# Editing a minibinder against a tetratricopeptide repeat protein

Our target is a tetratricopeptide repeat protein from the PVC group.

Target sequence: MAKIDWRAKLGWGEDQVDDIRMAGYAYIRQGKYDIALPLFEALVILEPDNPYNPQTLGAIYLQMGKAVEAIKALDTALKLEADHAPTLLNLTKALFMLGRREEGLKLANILKNERELQIANAAKALILAYQI

Starting binder: SIEEVEEEIEEVKKVLKVFAQASRTLRKGGDDELSIKLADLFDSAVRVLSKDLEELEEEEEELEEQ

Predicted starting complex, target first:
Amino acid sequence: MAKIDWRAKLGWGEDQVDDIRMAGYAYIRQGKYDIALPLFEALVILEPDNPYNPQTLGAIYLQMGKAVEAIKALDTALKLEADHAPTLLNLTKALFMLGRREEGLKLANILKNERELQIANAAKALILAYQI
Amino acid sequence: SIEEVEEEIEEVKKVLKVFAQASRTLRKGGDDELSIKLADLFDSAVRVLSKDLEELEEEEEELEEQ
Repeated sequence: MAKIDWRAKLGWGEDQVDDIRMAGYAYIRQGKYDIALPLFEALVILEPDNPYNPQTLGAIYLQMGKAVEAIKALDTALKLEADHAPTLLNLTKALFMLGRREEGLKLANILKNERELQIANAAKALILAYQI
Repeated sequence: SIEEVEEEIEEVKKVLKVFAQASRTLRKGGDDELSIKLADLFDSAVRVLSKDLEELEEEEEELEEQ
């Protein structure tokens, strides 16, 4: 698959992508997800091999309650960096938001054994909330 | 503080310029699907950043009145 040299096509140096990324994170910290969204959507196109961009885009969509869009971005992220526990946790949350309960419980049951205690405890809480 | 707001205004203006110029460049140069999609995303970014800039400029005026 041929990669587009966006910096050359746009006449950019080194700073423009970094400026976009820095602005995007600043808006995320402020909770202004509607502003951060197009910045990270652009970053996914500009840097298609960077898994951090779709990981963050998926988190933005999830915070906005857009579970379908979150799943698409999180799937892209997992194709670039499989077994990223925070991304799998966000995917679990998005699945539950869509009512895909069995899929969500399957992932949460894997994540409850995660070494990182924050993720494991979040997964256990989701199991308690959604188990019937 | 007014200094923090003024700094934020300058940062937003810088990024807004980047997106606006990039959109113009992409629309002149190509009709391929990715270039069009990226130009549309840059236009969306310009719209939301312009709204934020308006809010920041109002905040700056309020602080100058104090």

Every structure and binding outcome here is a computed prediction, with nothing measured.

## L41F

We begin in the binder's second helix, changing Leu41 to phenylalanine. All told, the L41F mutant is predicted to bind far more weakly than the starting design. Leucine rests against the target's Glu41 and Ala42, whereas phenylalanine meets its Trp12 and Gln16 in a shifted pose. The binder gains a contact through Phe19 but loses its hold on target Ala23 and both polar links to target Lys9. Perhaps the ring is too bulky for the original site. We keep leucine.

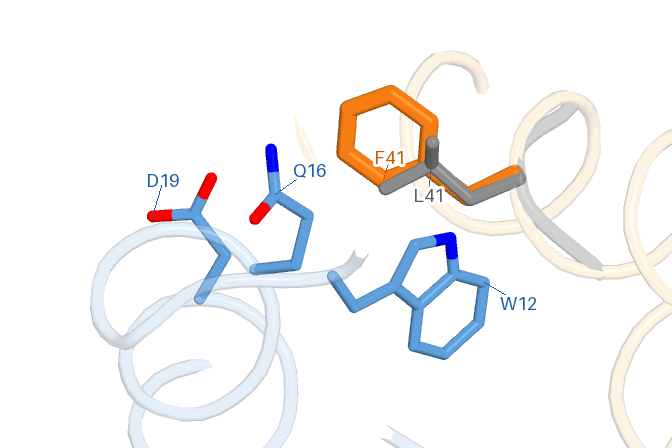
L41F near target Trp12, Gln16 and Asp19, with the old binder laid onto the new pose, the old side chain gray, the new one orange and target residues blue. Each close-up shows one of several predicted models, with close polar atoms joined by dashes; a bond that most other predictions lack is treated as absent in the text.

## A22L

In the first helix, binder Ala22 becomes leucine. The model suggests that A22L leaves affinity about where it was. Yet the binder sits differently: alanine touches the target's Trp12, while leucine lies against its Pro38 and Leu39. One hydrophobic arrangement may simply be standing in for another. The starting design remains the current lead.

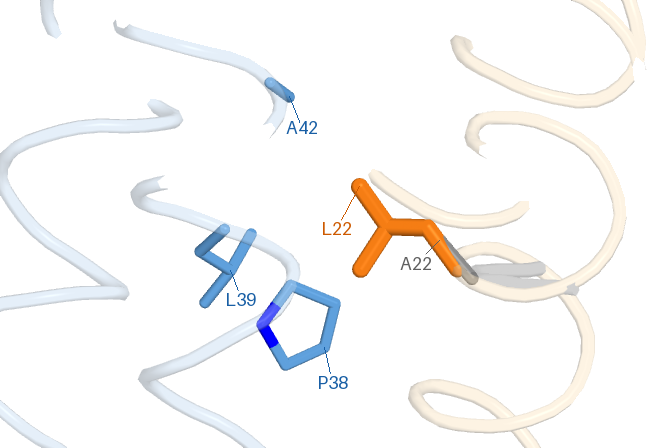
A22L with target Pro38, Leu39 and Ala42, the old binder overlaid on the new pose.

## K14Y

Now we replace Lys14, in the binder's first helix, with tyrosine. Assessed against the target, K14Y shows a predicted gain in affinity. Lysine forms a salt bridge with target Asp19; tyrosine both hydrogen-bonds to that aspartate and leans against it. Binder Leu26 also picks up a contact with target Lys9. Plausibly, a rigid ring tipped with a hydroxyl offers more packing surface than a flexible lysine while still satisfying the carboxylate. This mutant becomes the current lead.

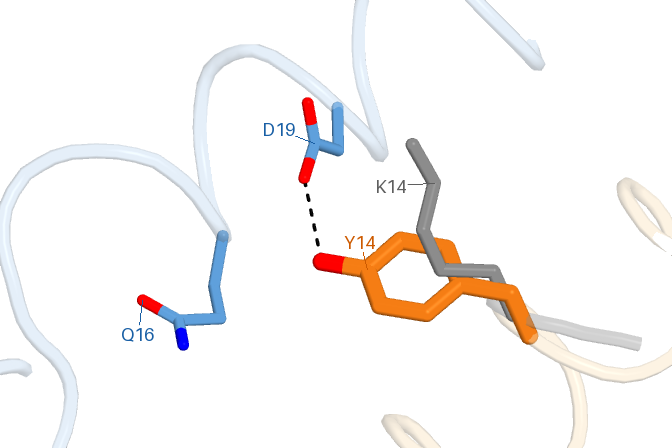
K14Y beside target Gln16 and Asp19.

## E10A

One turn earlier, binder Glu10 becomes alanine. Introduced into the current lead, E10A is roughly neutral for predicted binding. Neither side chain makes a lasting contact with the target, which probably explains why removing the charge matters so little. Glu10 stays.

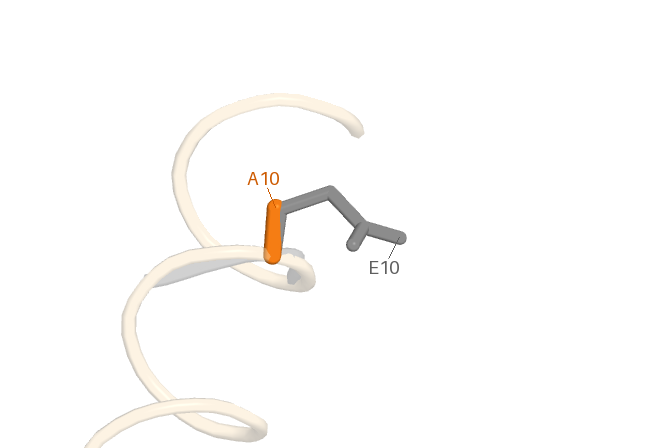
E10A, with no target residue near enough to draw.

## S35A

In the second helix, binder Ser35 becomes alanine. Set against the current lead, S35A underperforms in predicted binding. Serine's hydroxyl hydrogen-bonds to target Lys9; alanine has no hydroxyl and touches target Trp6 instead. Lys9 also loses its salt bridge with binder Asp32 and its contact with binder Leu26, while binder Lys37 leaves target Ile45. Although binder Ala22 now reaches target Leu10, the likely reading is that serine steadies a useful cluster around Lys9. We keep it.

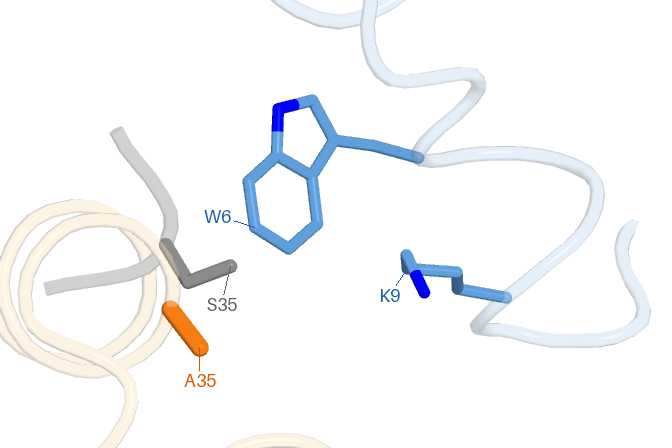
S35A beside target Trp6 and Lys9.

## F42H

Further along that helix, binder Phe42 becomes histidine. Overall, the F42H mutant is expected to bind far more weakly. Phenylalanine sits among the target's Leu10, Trp12, Ala42 and Leu46, a thoroughly hydrophobic group. With histidine, the binder adopts another pose and the side chain meets target Ile20. A smaller, polar ring probably cannot anchor this patch, so Phe42 stays.

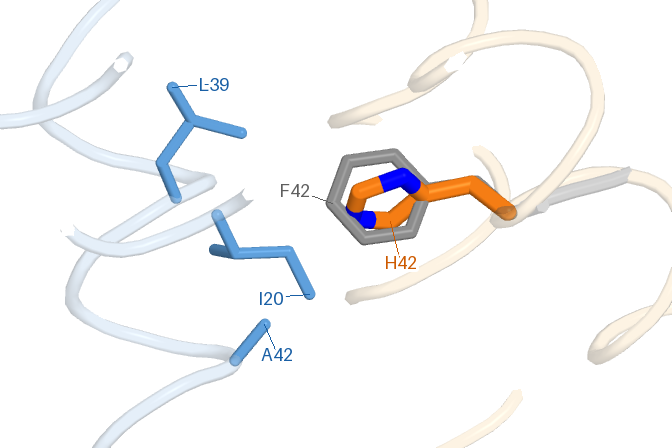
F42H with target Ile20, Leu39 and Ala42, the old binder overlaid on the new pose.

## Y14L

Back at binder position 14, we try leucine. The model suggests that Y14L leaves affinity far lower than before. Tyrosine's hydrogen bond and packing with target Asp19 disappear, and leucine finds no stable partner. Nearby, binder Val18 loses target Gln16, and further off, binder Phe42 loses target Leu10. Lysine and tyrosine both engage the aspartate, so this position seems to need reach and a hydrogen-bond donor. We keep tyrosine.

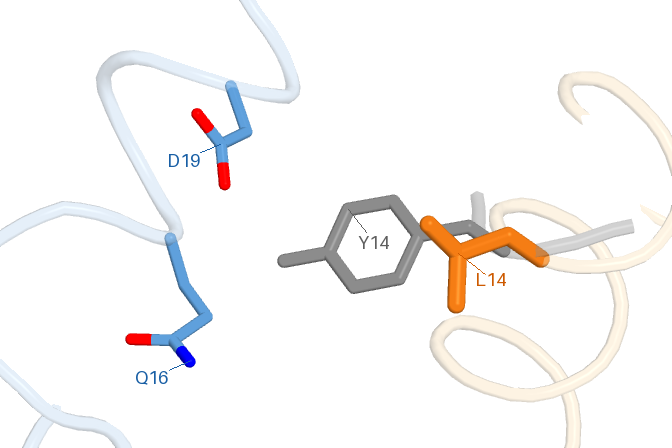
Y14L with target Gln16 and Asp19.

## L26Q

Late in the first helix, binder Leu26 becomes glutamine. Modelled against the target, L26Q shows a large loss in affinity. Leucine nestles against the target's Trp6, Lys9 and Leu10, but glutamine ends up by target Leu39 in a different binding arrangement. Burying an amide without hydrogen-bond partners is costly, which may be why the original pose is abandoned. The edit is dropped.

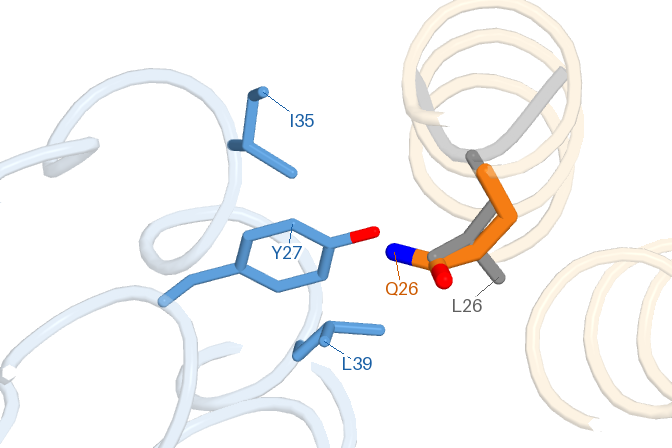
L26Q with target Tyr27, Ile35 and Leu39, the old binder overlaid on the new pose.

## L34I

Early in the second helix, binder Leu34 becomes its isomer, isoleucine. In this binder, L34I makes little difference to predicted binding. Isoleucine keeps leucine's contact with target Trp6 and also touches target Ile45. The site appears to accept either hydrophobic shape, and we stay with leucine.

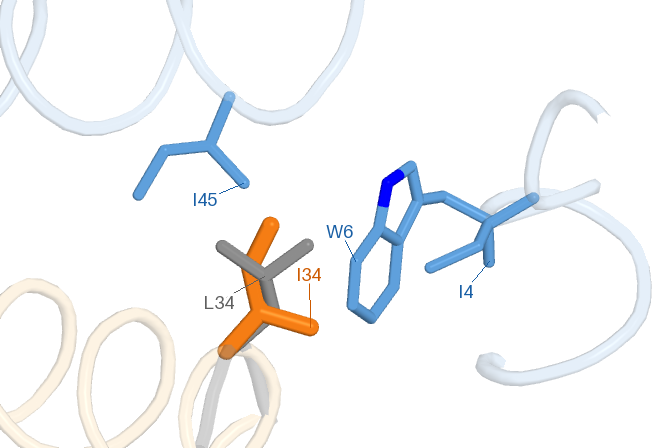
L34I among target Ile4, Trp6 and Ile45.

## L26P

We return to binder Leu26 with proline. In predicted binding, L26P falls far behind the current lead. Where leucine meets target Trp6, Lys9 and Leu10, proline holds on to nothing consistently. The pose shifts, binder Asp32 and Ser35 release target Lys9, and binder Lys37 leaves target Ile45. Proline lacks a backbone amide hydrogen and may distort the helix. Taken with glutamine, it suggests a need for a hydrophobic residue that also suits a helix. Leu26 stays.

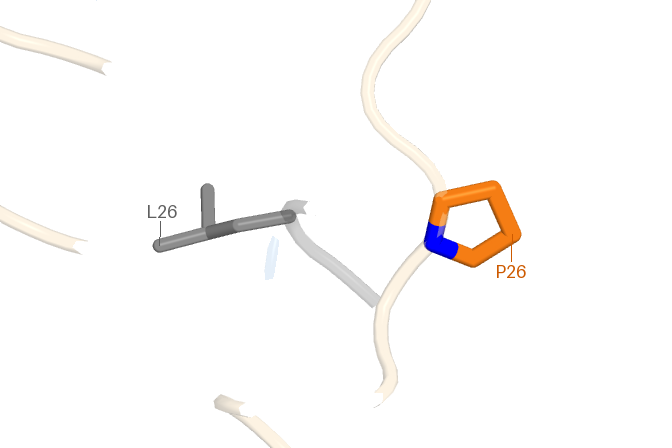
L26P, the old binder overlaid on the new pose, with no target residue near enough to draw.

## F19Y

Next, Phe19 in the binder's first helix gains a hydroxyl. On balance, the F19Y mutant is predicted to bind more weakly. Both rings contact target Ile20 and Leu39, so the changes lie elsewhere. Binder Tyr14 loses its grip on target Asp19 and binder Val18 leaves target Trp12, though the second helix gains contacts with target Ile20 and Ile35. Accommodating a hydroxyl at this nonpolar site may unsettle the neighbouring residues. We keep phenylalanine.

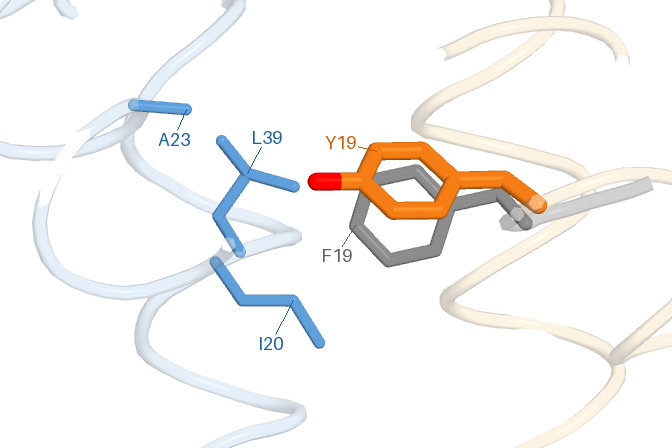
F19Y among target Ile20, Ala23 and Leu39.

## D52E

In the second helix, binder Asp52 lengthens to glutamate. The model suggests that D52E lowers affinity. Both acids lie against target Tyr27 and Ile35 and form a salt bridge with target Lys32, but glutamate lacks the hydrogen bond to Tyr27. Elsewhere, binder Leu49 gains target Ile35 and binder Leu26 loses target Lys9. The missing bond may contribute, though these contacts do not establish the cause. Asp52 stays.

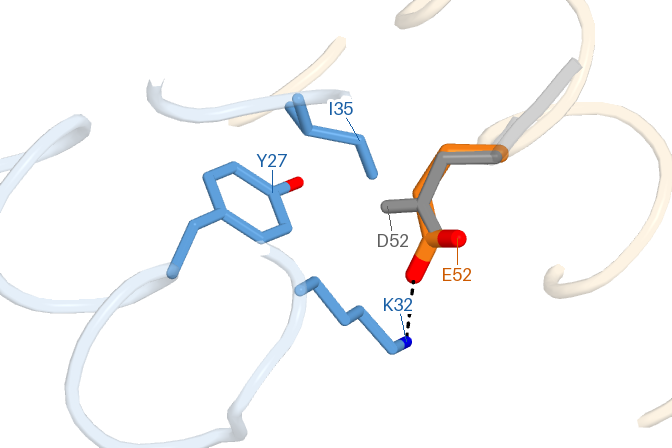
D52E beside target Tyr27, Lys32 and Ile35.

## A22G

Now binder Ala22 gives up its methyl group to become glycine. Assessed against the target, A22G brings a computed gain in affinity. Alanine rests on target Trp12, whereas glycine only grazes target Leu10, and binder Leu26 loses its contact with target Lys9. The contacts do not explain the gain, and glycine usually makes a helix less stable. Still, we carry the edit forward, making K14Y/A22G the current lead.

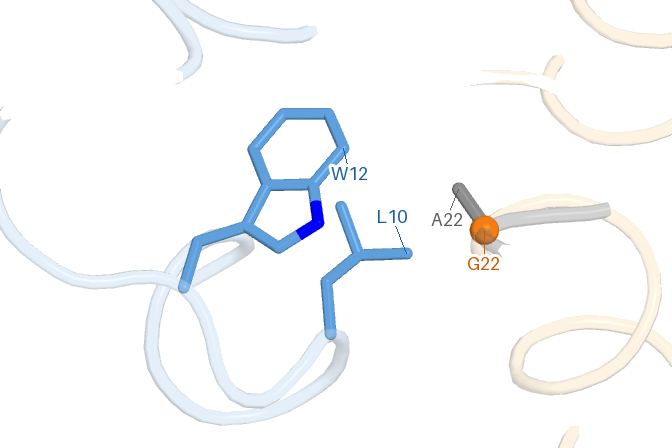
A22G near target Leu10 and Trp12.

## D52Q

At binder position 52, we swap aspartate for uncharged glutamine. Introduced here, D52Q is about neutral for predicted binding. Packing against target Tyr27 and Ile35 persists, and the salt bridge to target Lys32 becomes a hydrogen bond. The hydrogen bond to Tyr27 goes, as does binder Val15's contact with target Ala23. Apparently neither the charge nor the Tyr27 bond is essential in this background. The current lead stands.

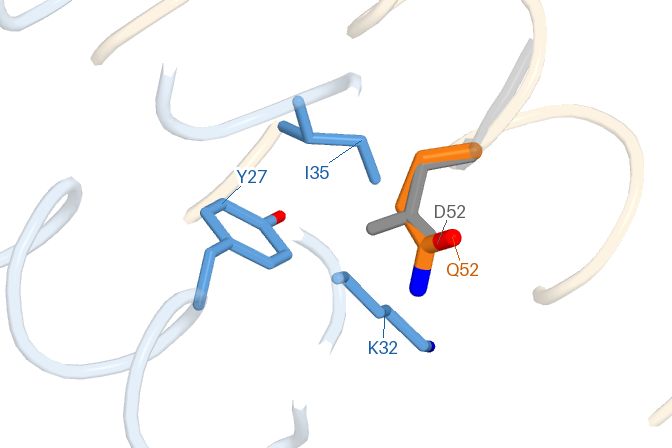
D52Q beside target Tyr27, Lys32 and Ile35.

## L38F

Also in the second helix, binder Leu38 becomes phenylalanine. L38F roughly matches the current lead in predicted affinity. Either side chain contacts the target's Trp6, Ala42, Ile45 and Leu46. With the ring, other binder residues add packing at target Pro38 and Ala42, but binder Asp32 and Ser35 lose target Lys9, and binder Leu34 loses target Ile45. Gains and losses may cancel, and we retain leucine.

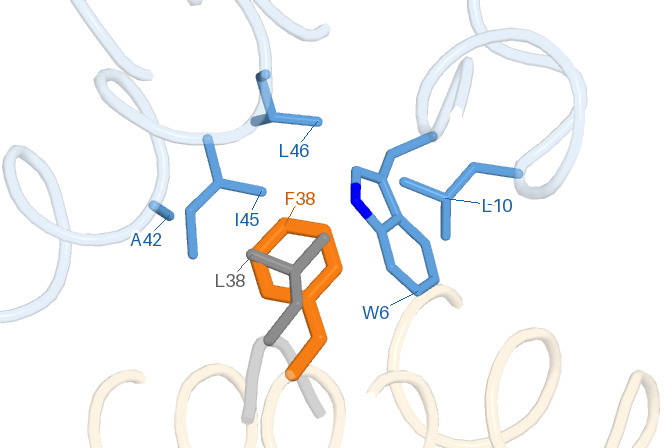
L38F among target Trp6, Leu10, Ala42, Ile45 and Leu46.

## F19L

We make the opposite swap at binder Phe19. All told, the F19L mutant is expected to bind about as strongly as the current lead. Leucine keeps target Ile20 but misses target Leu39, while binder Leu49 gains target Ile35 and binder Val15 loses target Ala23. Alongside the tyrosine result, this suggests that being nonpolar matters more here than being aromatic. Phe19 remains.

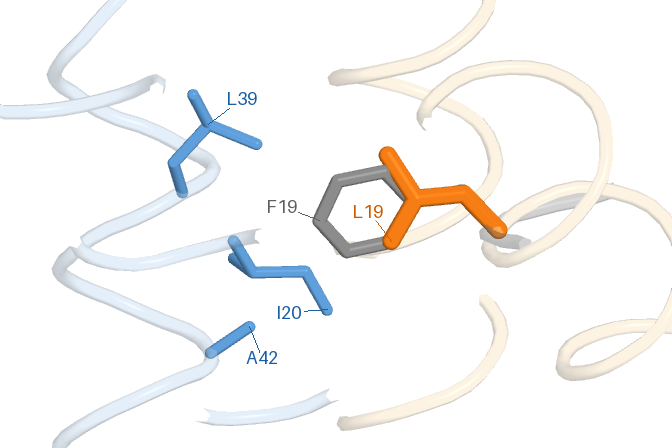
F19L with target Ile20, Leu39 and Ala42.

## D52E

We try glutamate at position 52 again, now in the binder carrying Gly22. The model suggests that D52E leaves affinity essentially unchanged. As before, it keeps the packing with target Tyr27 and Ile35 and the salt bridge to target Lys32, and loses the Tyr27 hydrogen bond. Binder Val15 also leaves target Ala23. The same local change now has a different outcome, so that bond alone is unlikely to explain the earlier loss. We keep aspartate.

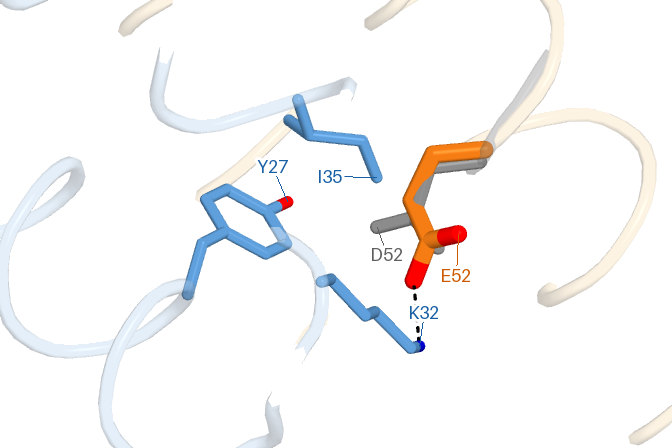
D52E with target Tyr27, Lys32 and Ile35.

## K14Y/A22G and what the target wants

The best design overall is K14Y/A22G. It is predicted to bind far better than the starting design, and its interface is modelled with confidence.

Final binder: SIEEVEEEIEEVKYVLKVFAQGSRTLRKGGDDELSIKLADLFDSAVRVLSKDLEELEEEEEELEEQ

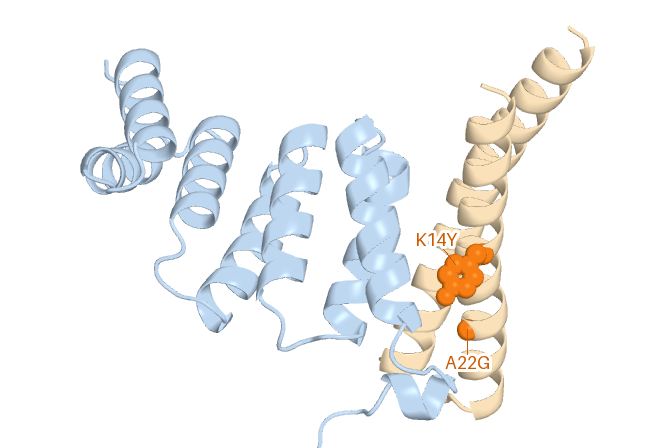
The whole final complex, target pale blue and binder pale orange, with the K14Y/A22G edits as orange spheres.

So what do we take away? The predictions favor a hydrophobic face built from both helices. Binder Leu26, Leu38 and Phe42 together cover the target's Trp6, Leu10, Trp12, Ala42, Ile45 and Leu46, while binder Phe19 covers its Ile20 and Leu39. There is room for leucine or phenylalanine at binder positions 19 and 38, and for leucine or isoleucine at 34. Position 41 prefers leucine to phenylalanine, and glycine does best of the residues tried at 22, for reasons that remain unclear.

Around that face, the predictions favor polar partners for the target's charges: binder Tyr14 for Asp19, and binder Ser35 with Asp32 for Lys9. Binder Asp52 pairs with target Lys32 and Tyr27, though glutamine or glutamate does about as well in the final background. The models argue against polar groups at binder positions 19, 26 and 42, proline at 26, and removing the hydrogen-bonding groups at 14 and 35.